The binder covers a largely helical surface of the hydrogenase expression/formation protein from Pseudomonadota. At its centre, a helix presents acidic side chains among hydrophobic ones. An arginine-rich stretch lies to one side, and a short loop leading to a tryptophan lies to the other.

Target sequence: MSELLPAPDRSERLTERFSIMRDRYGYTLLDRDGFDRFIADPGACLILFAEELQKIPETWDLTVILPEAVTRLPIPVRVGILAPETARLLAARYGIRVWPALLVLRDGAYLGTVEGLKDWSAYSRLIPELLAAEPSRAPGIGIPVLNANASTSCH

Starting design, a 71-residue minibinder: PSEADRPLTEEDEERIRRLVEENRGRLGTPEGLMKVLFEVKAKYYPINRRFAPELVDMLGEEYLRMRRENQ

Co-folded model of the target and the binder:
Amino acid sequence: MSELLPAPDRSERLTERFSIMRDRYGYTLLDRDGFDRFIADPGACLILFAEELQKIPETWDLTVILPEAVTRLPIPVRVGILAPETARLLAARYGIRVWPALLVLRDGAYLGTVEGLKDWSAYSRLIPELLAAEPSRAPGIGIPVLNANASTSCH
Amino acid sequence: PSEADRPLTEEDEERIRRLVEENRGRLGTPEGLMKVLFEVKAKYYPINRRFAPELVDMLGEEYLRMRRENQ
């Protein structure tokens, strides 16, 4: 046994990815107040909901390919990044339960989410589809919609 | 469980470098990268939870390096 069996702390790797995404692609690292200001600006935006890599390693995959997906979009899209702590605080507002996730908004209005890591064809299809969608009500938790204890299905 | 958590050896690191080279031809597109990462996680994550994340990181960094050279 050796002291070389460290806890698998990968927080520095995720922080490094966020810094690169900010510096190279102009993405915005958002805290809670920054999120509210960011989504209030006009135009389309994508918000990355990240989780700690030792818990959800798939977050890193998305941080790598997200710029590729965004640069191929036919319109300019602002990108915000929520580090794990902030993402957890905001997830219920948008009904996000599976990480990593992307939230799609336009002019502050909800267009939809992509939850969980998908393959490339899914991102290349779904992100443009959501950006073209009609705005709708976010599926927030403010309504007691989590009545899973009452029924197993909608019917 | 204990085998899945063992620390990486020099042999593991050399194997990671070989696997990155073997997959290099698939890292030219985001589709190729994502397929490789899925396969790697499916194959290695159940075997060694330290090996798979390191291989994923190295493949992703190789993709990013190749991306920079094409810009």

All structures and binding changes described here are the predictions of a computational model, not observations.

The starting design engages the target mainly through its second and third helices. Binder Met34, on helix 2, rests against target Asp61, Ile65 and Leu117, while binder Pro30 and Glu31 meet target Trp120. Helix 3 covers target Trp60 and Val64 and forms salt bridges with target Arg10, Arg13 and Glu68. Each mutant is made from the best design so far and compared with it.

## Mutant 1: position 50

The first swap is Arg50 to Glu, on binder helix 3, where the arginine only grazes target Leu5. The predicted verdict is a loss of binding, and the swap is dropped. The glutamate brushes target Ala7 and Arg10, the binder shifts, and target Arg13 changes its salt-bridge partner from binder Glu61 to Glu54. Reversing a charge near these arginines may pull helix 3 into a less favorable position.

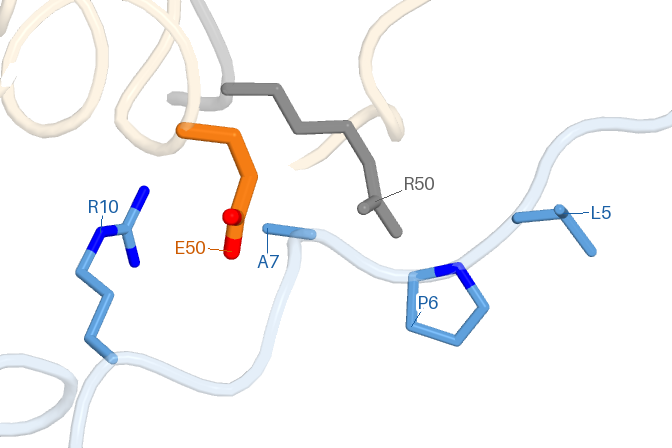
Arg50 to Glu, with the old side chain in gray, the new one in orange, and target Leu5, Pro6, Ala7 and Arg10 in blue. Here and below, any dashes link polar atoms that lie close in one sampled model; the text counts only contacts that most of the models share.

## Mutant 2: position 31

Glu31 to Met replaces a helix 2 residue that lies against target Trp120. From what the model says, the swap likely diminishes binding greatly, so Glu31 stays. The mutant cannot be placed reliably on the target. Methionine is ordinarily a good neighbor for tryptophan, and the original contact does not explain the loss.

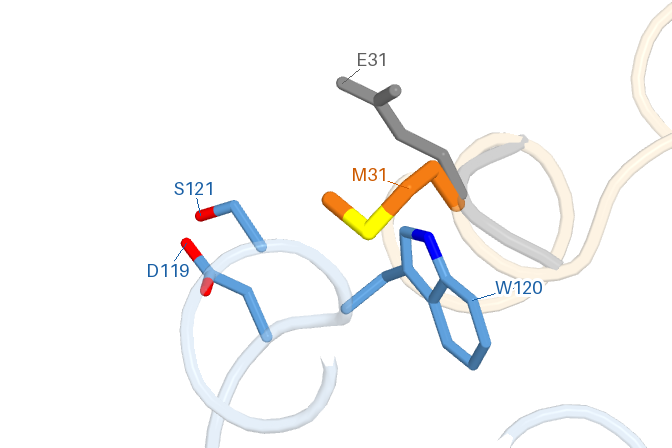
Glu31 to Met, overlaid on the earlier pose beside target Asp119, Trp120 and Ser121.

## Mutant 3: positions 33 and 34

Leu33 to Ala and Met34 to Phe alter adjacent residues of helix 2. The leucine lightly touches target Val64 and Ile65, and the methionine sits against target Asp61, Ile65 and Leu117. The result is predicted to be a much worse binder and is set aside. No dependable binding arrangement emerges. Trimming one side chain while enlarging its neighbor may spoil the fit of this hydrophobic face, although the two effects are not separated here.

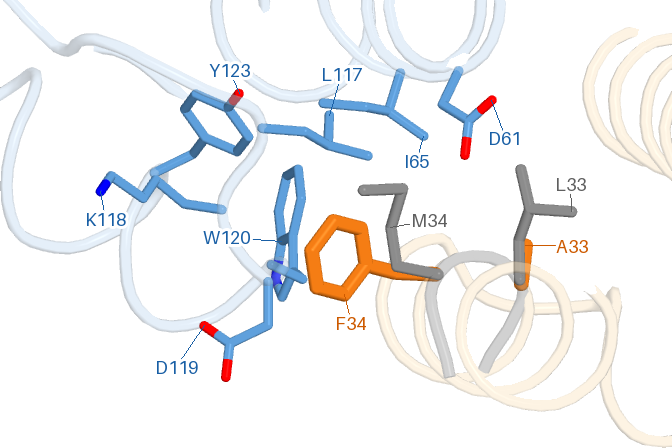
Met34 to Phe and Leu33 to Ala, overlaid on the earlier pose near target Asp61, Ile65, Leu117 and Trp120.

## Mutant 4: positions 56, 64 and 67

Helix 3 receives Val56 to Leu, Leu64 to Asp and Arg67 to Trp. Beforehand, Val56 contacts target Trp60, Leu64 contacts target Val64, and Arg67 pairs with target Glu68. The model says these swaps greatly weaken the interface, and none is kept.

Leu56 still meets target Trp60, but Asp64 pairs with target Arg17, and Trp67 only skims target Tyr25 and Glu68. The binder shifts, and its Glu61 parts from target Arg13. Giving up a hydrophobic contact and established charge pairs probably costs more than the new salt bridge returns.

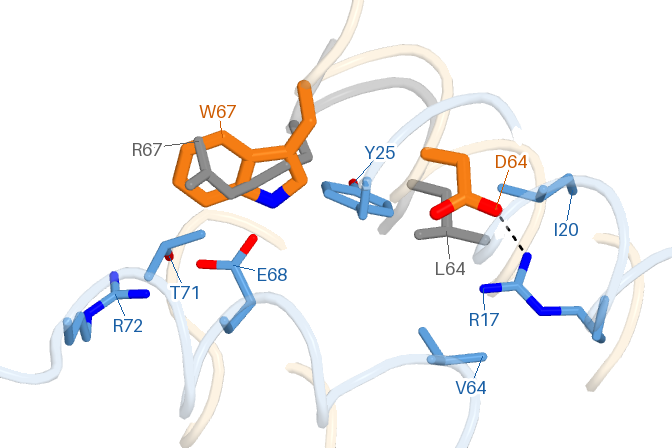
Leu64 to Asp and Arg67 to Trp, with target Arg17, Tyr25, Val64 and Glu68.

## Mutant 5: positions 34 and 64

Met34 to Leu changes the helix 2 contact with target Asp61, Ile65 and Leu117, and Leu64 to Phe changes a helix 3 contact with target Val64. Given both swaps, the binder is expected to bind the target far worse, and neither carries forward. The model finds no convincing placement. The bulkier ring at position 64 may crowd the central helix, but neither swap is tested alone.

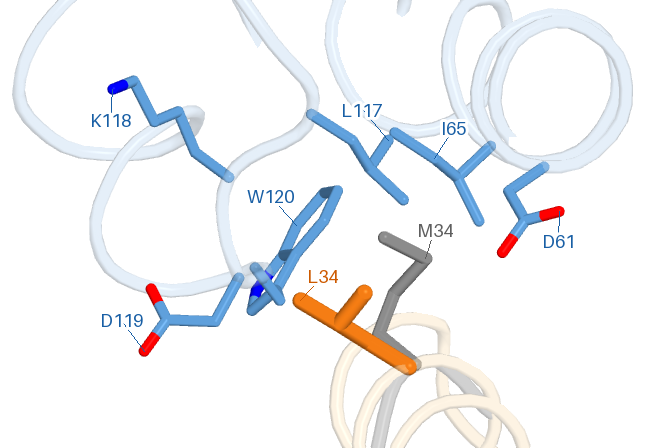
Met34 to Leu, overlaid on the earlier pose among target Asp61, Ile65, Leu117 and Trp120.

## Mutant 6: position 63

Tyr63 to Leu removes a helix 3 ring that covers target Val64 and hydrogen bonds to target Glu68 through its hydroxyl. The computed effect on binding is a probable impairment, so the swap is rejected. Leu63 makes no lasting contact. The binder slides, reaching target Asp119 through Met34 and target Arg13 through Glu54, while its Leu37, Glu61 and Leu64 lose their partners. Leucine seems to lack the reach or flat surface needed here.

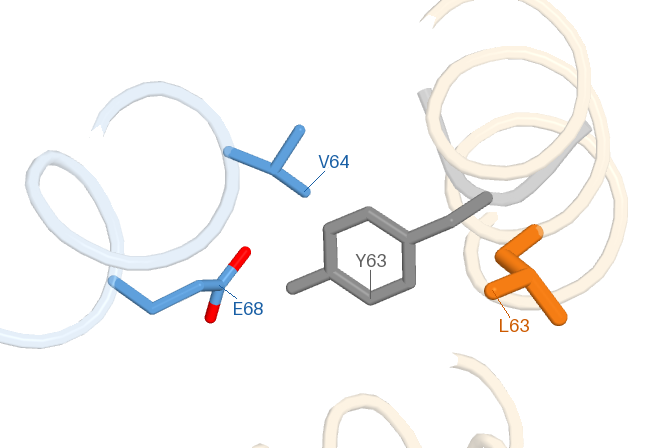
Tyr63 to Leu, with target Val64 and Glu68.

## Mutant 7: position 34

Met34 to Phe now appears alone, replacing the flexible chain that lies against target Asp61, Ile65 and Leu117. The modelled verdict is a loss, and methionine remains. The ring keeps those neighbors and adds target Asp119 and Tyr123. Helix 3 also gains contacts with target Arg10 and Trp60, while target Arg13 again trades binder Glu61 for Glu54. The added contacts do not help overall, perhaps because a rigid ring adapts poorly to this site.

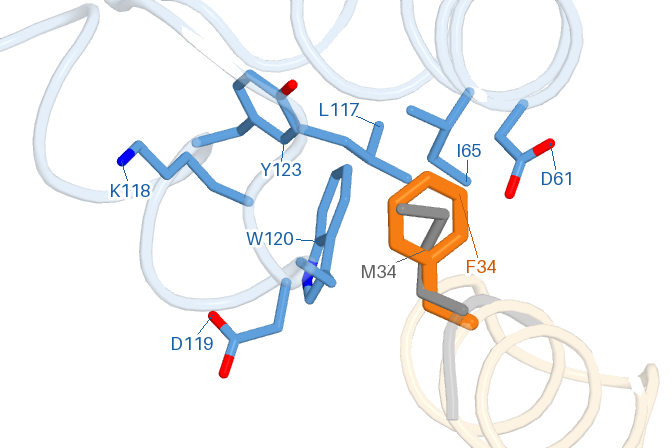
Met34 to Phe, with target Asp61, Ile65, Leu117, Asp119 and Tyr123.

## Mutant 8: positions 37 and 63

This mutant combines Leu37 to Arg on helix 2 with Tyr63 to Thr on helix 3. The leucine leans on target Asp61, and the tyrosine engages target Val64 and Glu68. According to the model, the pair likely diminishes binding sharply, and it is discarded. The complex is too uncertain for its contacts to be read. Threonine may be too short to replace the ring, and arginine may fit poorly despite the nearby acid.

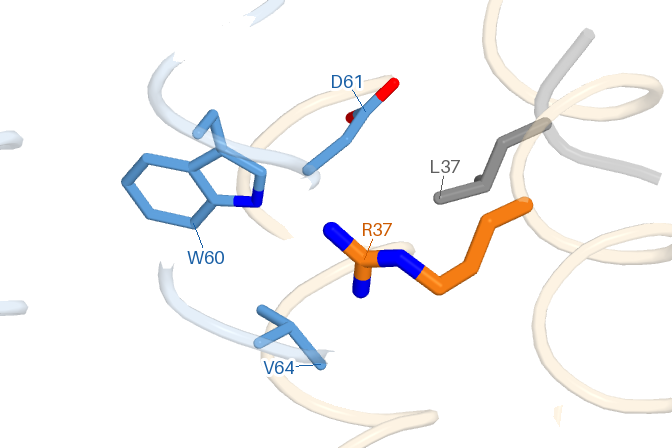
Leu37 to Arg, with target Trp60, Asp61 and Val64.

## Mutant 9: position 45

Tyr45 to Val alters a helix 2 residue that has no persistent contact with the target. The prediction is a much worse binder, so Tyr45 is retained. Valine makes no steady contact either, yet the binder moves, breaking the links from its Glu61 to target Arg13 and from its Gln71 to target Arg24. Direct contacts do not explain this. The tyrosine may support the binder's own fold, and beta-branched valine is less suited to a helix.

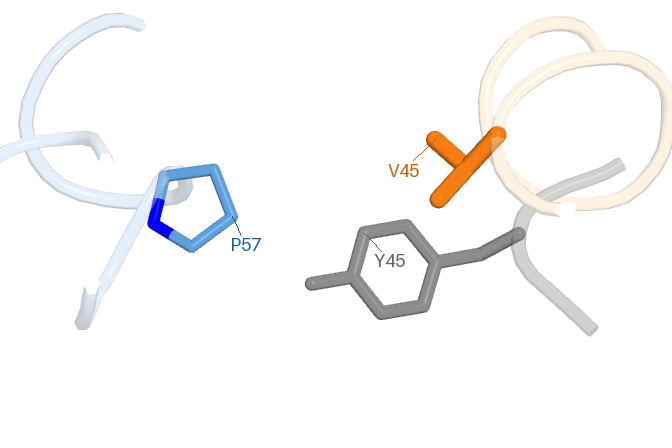
Tyr45 to Val, with target Pro57.

## Mutant 10: position 30

Pro30 to Ala changes the loop residue just before helix 2, which nestles against target Glu68 and Trp120. The model indicates that the swap severely weakens the interface, and it is not adopted. No well-defined complex is predicted. Proline's ring probably serves both as a compact contact surface and as a backbone restraint, and alanine replaces neither role well.

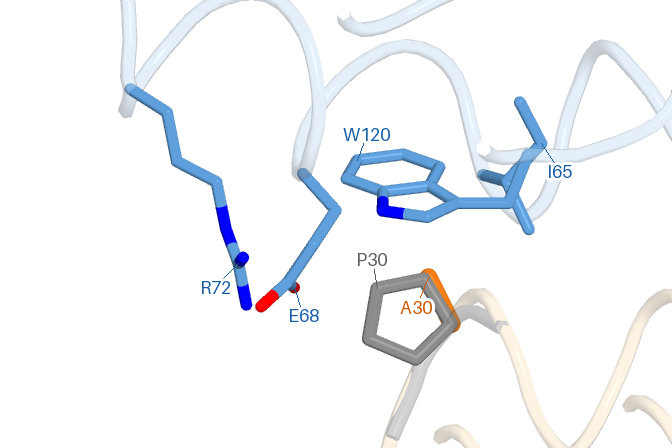
Pro30 to Ala, overlaid on the earlier pose near target Ile65, Glu68, Arg72 and Trp120.

## Mutant 11: position 63

Tyr63 to Phe removes the hydroxyl that bonds to target Glu68 and leaves the ring that covers target Val64. With this swap, the binder is expected to bind the target better, and the mutant becomes the best design so far. Phe63 lies against both target residues. Taken with the leucine result, this suggests that the ring is the useful part, while the hydrogen bond may not repay the cost of stripping water from the hydroxyl.

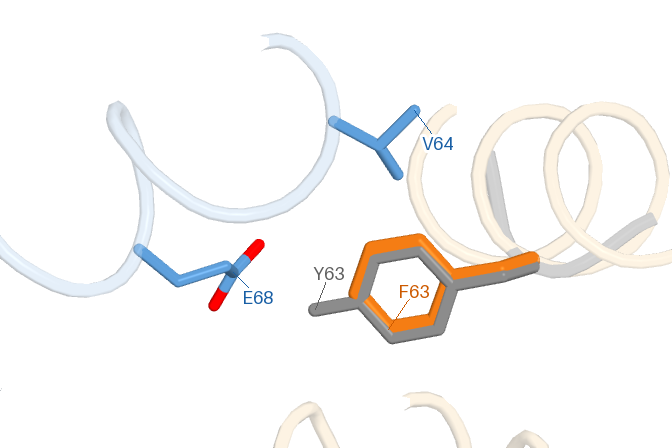
Tyr63 to Phe, with target Val64 and Glu68.

## Mutant 12: position 30

Pro30 to Ile puts a larger, branched side chain where the loop proline meets target Glu68 and Trp120. The predicted effect is a large impairment of binding, and proline stays. The binder's position becomes uncertain. Since both alanine and isoleucine fare badly, proline's shape and rigidity appear to matter more than hydrophobicity alone.

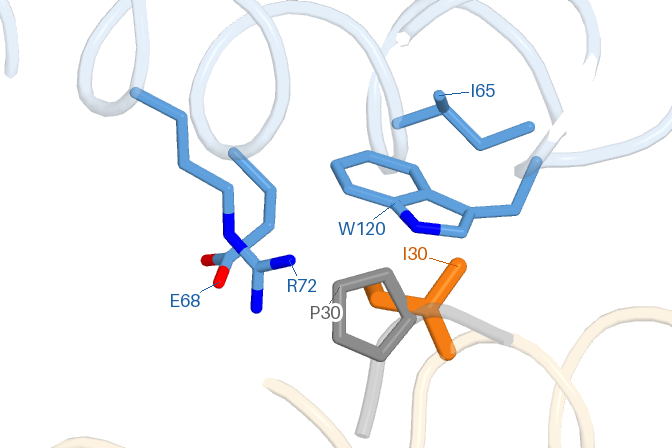
Pro30 to Ile, with target Ile65, Glu68, Arg72 and Trp120.

## Mutant 13: positions 41, 60 and 61

Lys41 to Arg on helix 2 accompanies Gly60 to Ile and Glu61 to Asp on helix 3. The lysine pairs with target Asp61, and the glycine scarcely reaches target Trp60 and Val64. The glutamate pairs with target Arg13 and touches target Trp60. The computed verdict is a gain, and all three swaps join Phe63 in the best design so far.

Binder Arg41 and Asp61 preserve the respective salt bridges, and Ile60 settles against target Trp60 and Val64. Binder Leu64 and Arg68 lose contact with target Arg17 and Arg24, respectively. Filling the space left by glycine with a hydrophobic group is a plausible source of the gain, though no mutant isolates it.

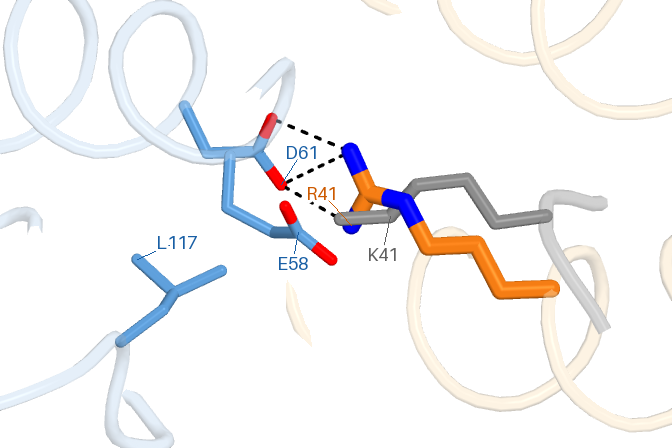
Lys41 to Arg, with target Glu58, Asp61 and Leu117.

## Mutant 14: positions 37 and 53

The swaps are Leu37 to His on helix 2 and Pro53 to Arg on helix 3. At this stage the leucine only grazes target Asp61, and the proline has no stable target partner. From what the model says, the pair likely enhances binding, and both enter the best design so far.

His37 rests against target Asp61 and hydrogen bonds to it. Arg53 forms a salt bridge with the same aspartate and lies along target Pro57. Binder Arg41 turns from target Asp61 to Glu58, and binder Met34 gains contact with target Trp120. Fuller pairing of the acidic patch probably outweighs a new close approach between binder Asp57 and the like-charged target Asp61, but each swap's share is unknown.

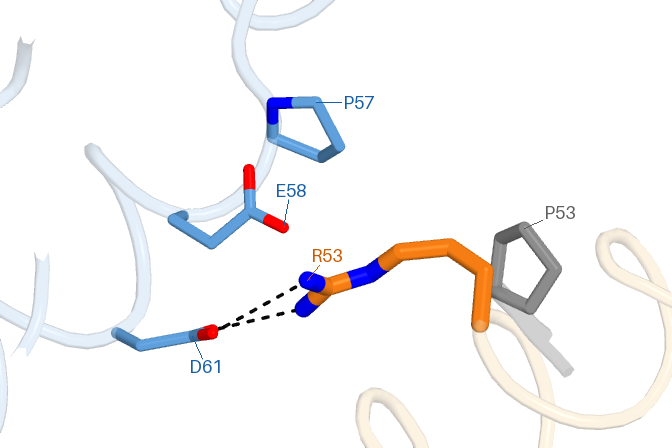
Pro53 to Arg, with target Pro57, Glu58 and Asp61.

## Mutant 15: positions 31, 37 and 67

Glu31 to Phe, His37 to Arg and Arg67 to Lys span both contact helices. Glu31 touches target Trp120, His37 bonds to target Asp61, and Arg67 pairs with target Glu68 close to target Arg72. The mutant is modelled as a far worse binder and is set aside. It has no reliable docked position. Earlier mutants that replace Glu31 or carry Arg37 also fare badly, which casts suspicion on those swaps without clearing the lysine.

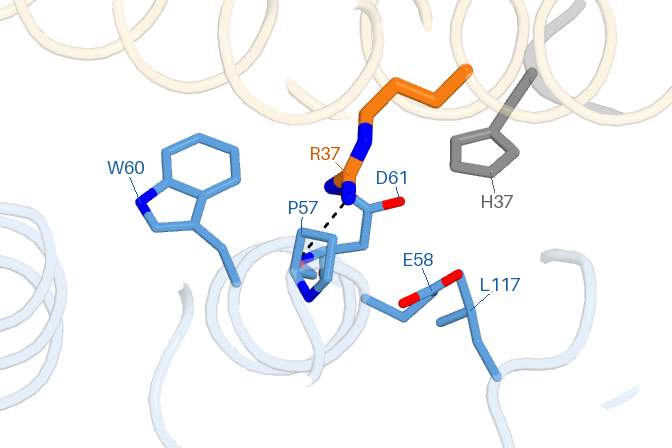
His37 to Arg, with target Pro57, Glu58, Trp60, Asp61 and Leu117.

## Mutant 16: positions 30 and 41

Pro30 to His replaces the loop contact with target Glu68 and Trp120, and Arg41 to His replaces the helix 2 partner of target Glu58. In the model, these swaps weaken the interface greatly, and neither is kept. The binder adopts a different orientation, with His30 bonding to target Arg17 and touching target Trp60 and Val64, while His41 just reaches target Glu68. Losing both the proline and a dependable positive charge may leave too little to hold the original arrangement.

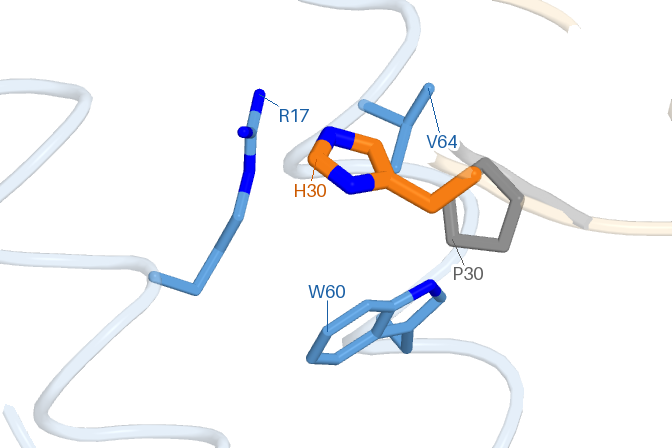
Pro30 to His, with the old binder overlaid on the new pose near target Arg17, Trp60 and Val64.

## Mutant 17: positions 30, 67 and 69

This mutant carries Pro30 to Asn, Arg67 to Gln and Glu69 to Asn. Pro30 meets target Glu68 and Trp120, and Arg67 pairs with that glutamate. Glu69, in the binder's tail, forms a salt bridge with target Arg17, touches target Arg24 and hydrogen bonds to target Tyr25. The expected effect on binding is a severe impairment, and all three swaps are dropped.

In the shifted complex, Asn30 bonds to target Arg17, Glu68 and the Val64 backbone, Gln67 moves to target Ile20 and Arg24, and Asn69 has no steady partner. Helix 2 picks up contacts with target Val64 and Glu68 but loses others with target Trp120, Leu117 and Asp61. The new polar bonds apparently cannot make up for that displacement and the lost salt bridges.

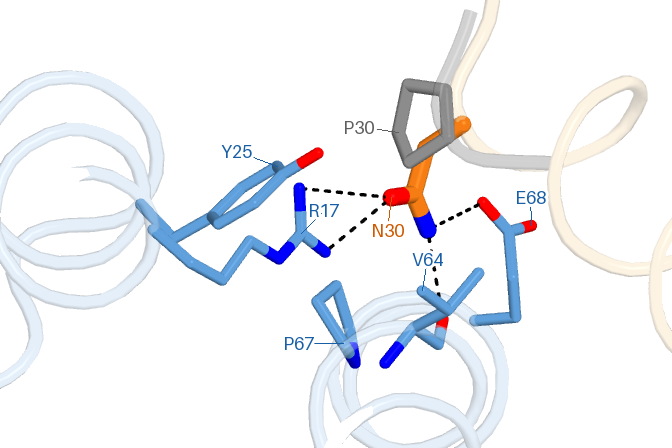
Pro30 to Asn, with the old binder overlaid on the new pose near target Arg17, Val64 and Glu68.

## Mutant 18: positions 34 and 37

Met34 to Leu and His37 to Asn both lie on helix 2. The methionine contacts target Ile65, Leu117 and Trp120, and the histidine bonds to target Asp61. Given these swaps, the binder is predicted to bind about as well as before, so the best design so far is unchanged.

Leu34 keeps the methionine's neighbors and adds target Asp61, Asp119 and Tyr123, while Asn37 preserves the hydrogen bond. Binder Arg41 regains target Asp61 as binder Arg53 releases it and target Pro57. The pair probably breaks even because it conserves the chemistry of an aliphatic chain beside a hydrogen-bond donor.

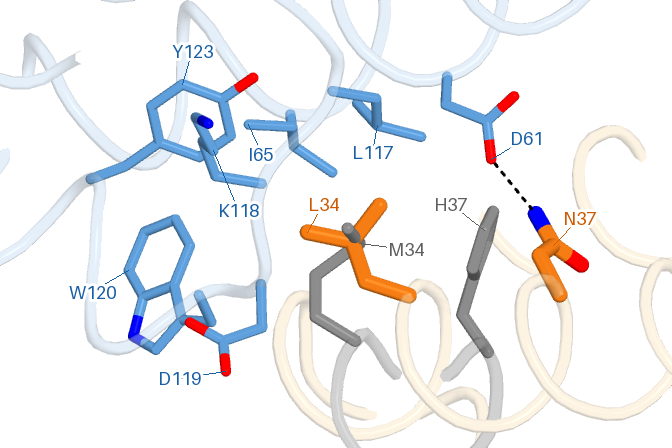
Met34 to Leu and His37 to Asn, with target Asp61, Ile65, Leu117, Asp119, Trp120 and Tyr123.

## The best design and what the predictions favor

The best design overall is mutant 14, which is predicted to bind far better than the start, with a confidently modelled interface. It carries Leu37 to His, Lys41 to Arg, Pro53 to Arg, Gly60 to Ile, Glu61 to Asp and Tyr63 to Phe.

Final sequence: PSEADRPLTEEDEERIRRLVEENRGRLGTPEGLMKVHFEVRAKYYPINRRFARELVDMLIDEFLRMRRENQ

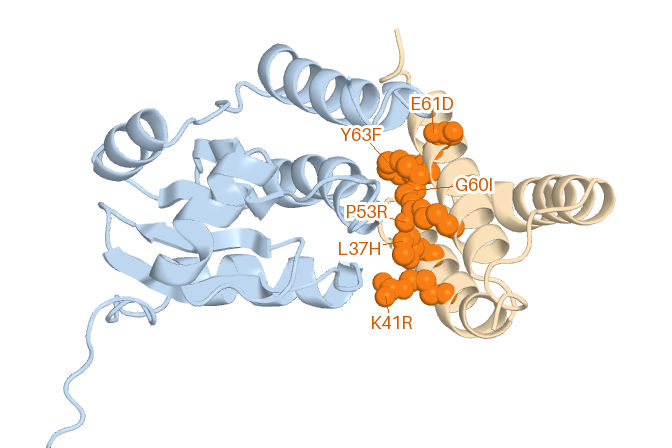
The final complex, with the target in pale blue, the binder in pale orange and the side chains that differ from the start as orange spheres.

The predictions favor a binder with a closely fitted hydrophobic centre. On helix 3, Ile60, Phe63 and Leu64 surround target Val64, and phenylalanine at position 63 is the only gain traced to a single swap. Toward target Leu117 and Trp120, the favored residues are Pro30, Glu31 and a non-aromatic hydrophobic chain at position 34, with binder Phe38 covering the target loop.

Around this centre, the model prefers complementary polar groups. A compact hydrogen-bond donor at position 37 and arginines at 41 and 53 serve target Glu58 and Asp61, binder Arg67 meets target Glu68, and acids at binder positions 61 and 69 meet target Arg13 and Arg17. These preferences rest on modelled contacts and combined swaps.

The predictions argue against replacing binder Pro30, and against Met31, Phe34, Val45, Glu50 or a non-aromatic residue at position 63. Arg37 appears only in poorly ranked combinations. Extra contacts alone are a weak guide, since every mutant that visibly moves the binder is predicted to bind worse, whatever it gains.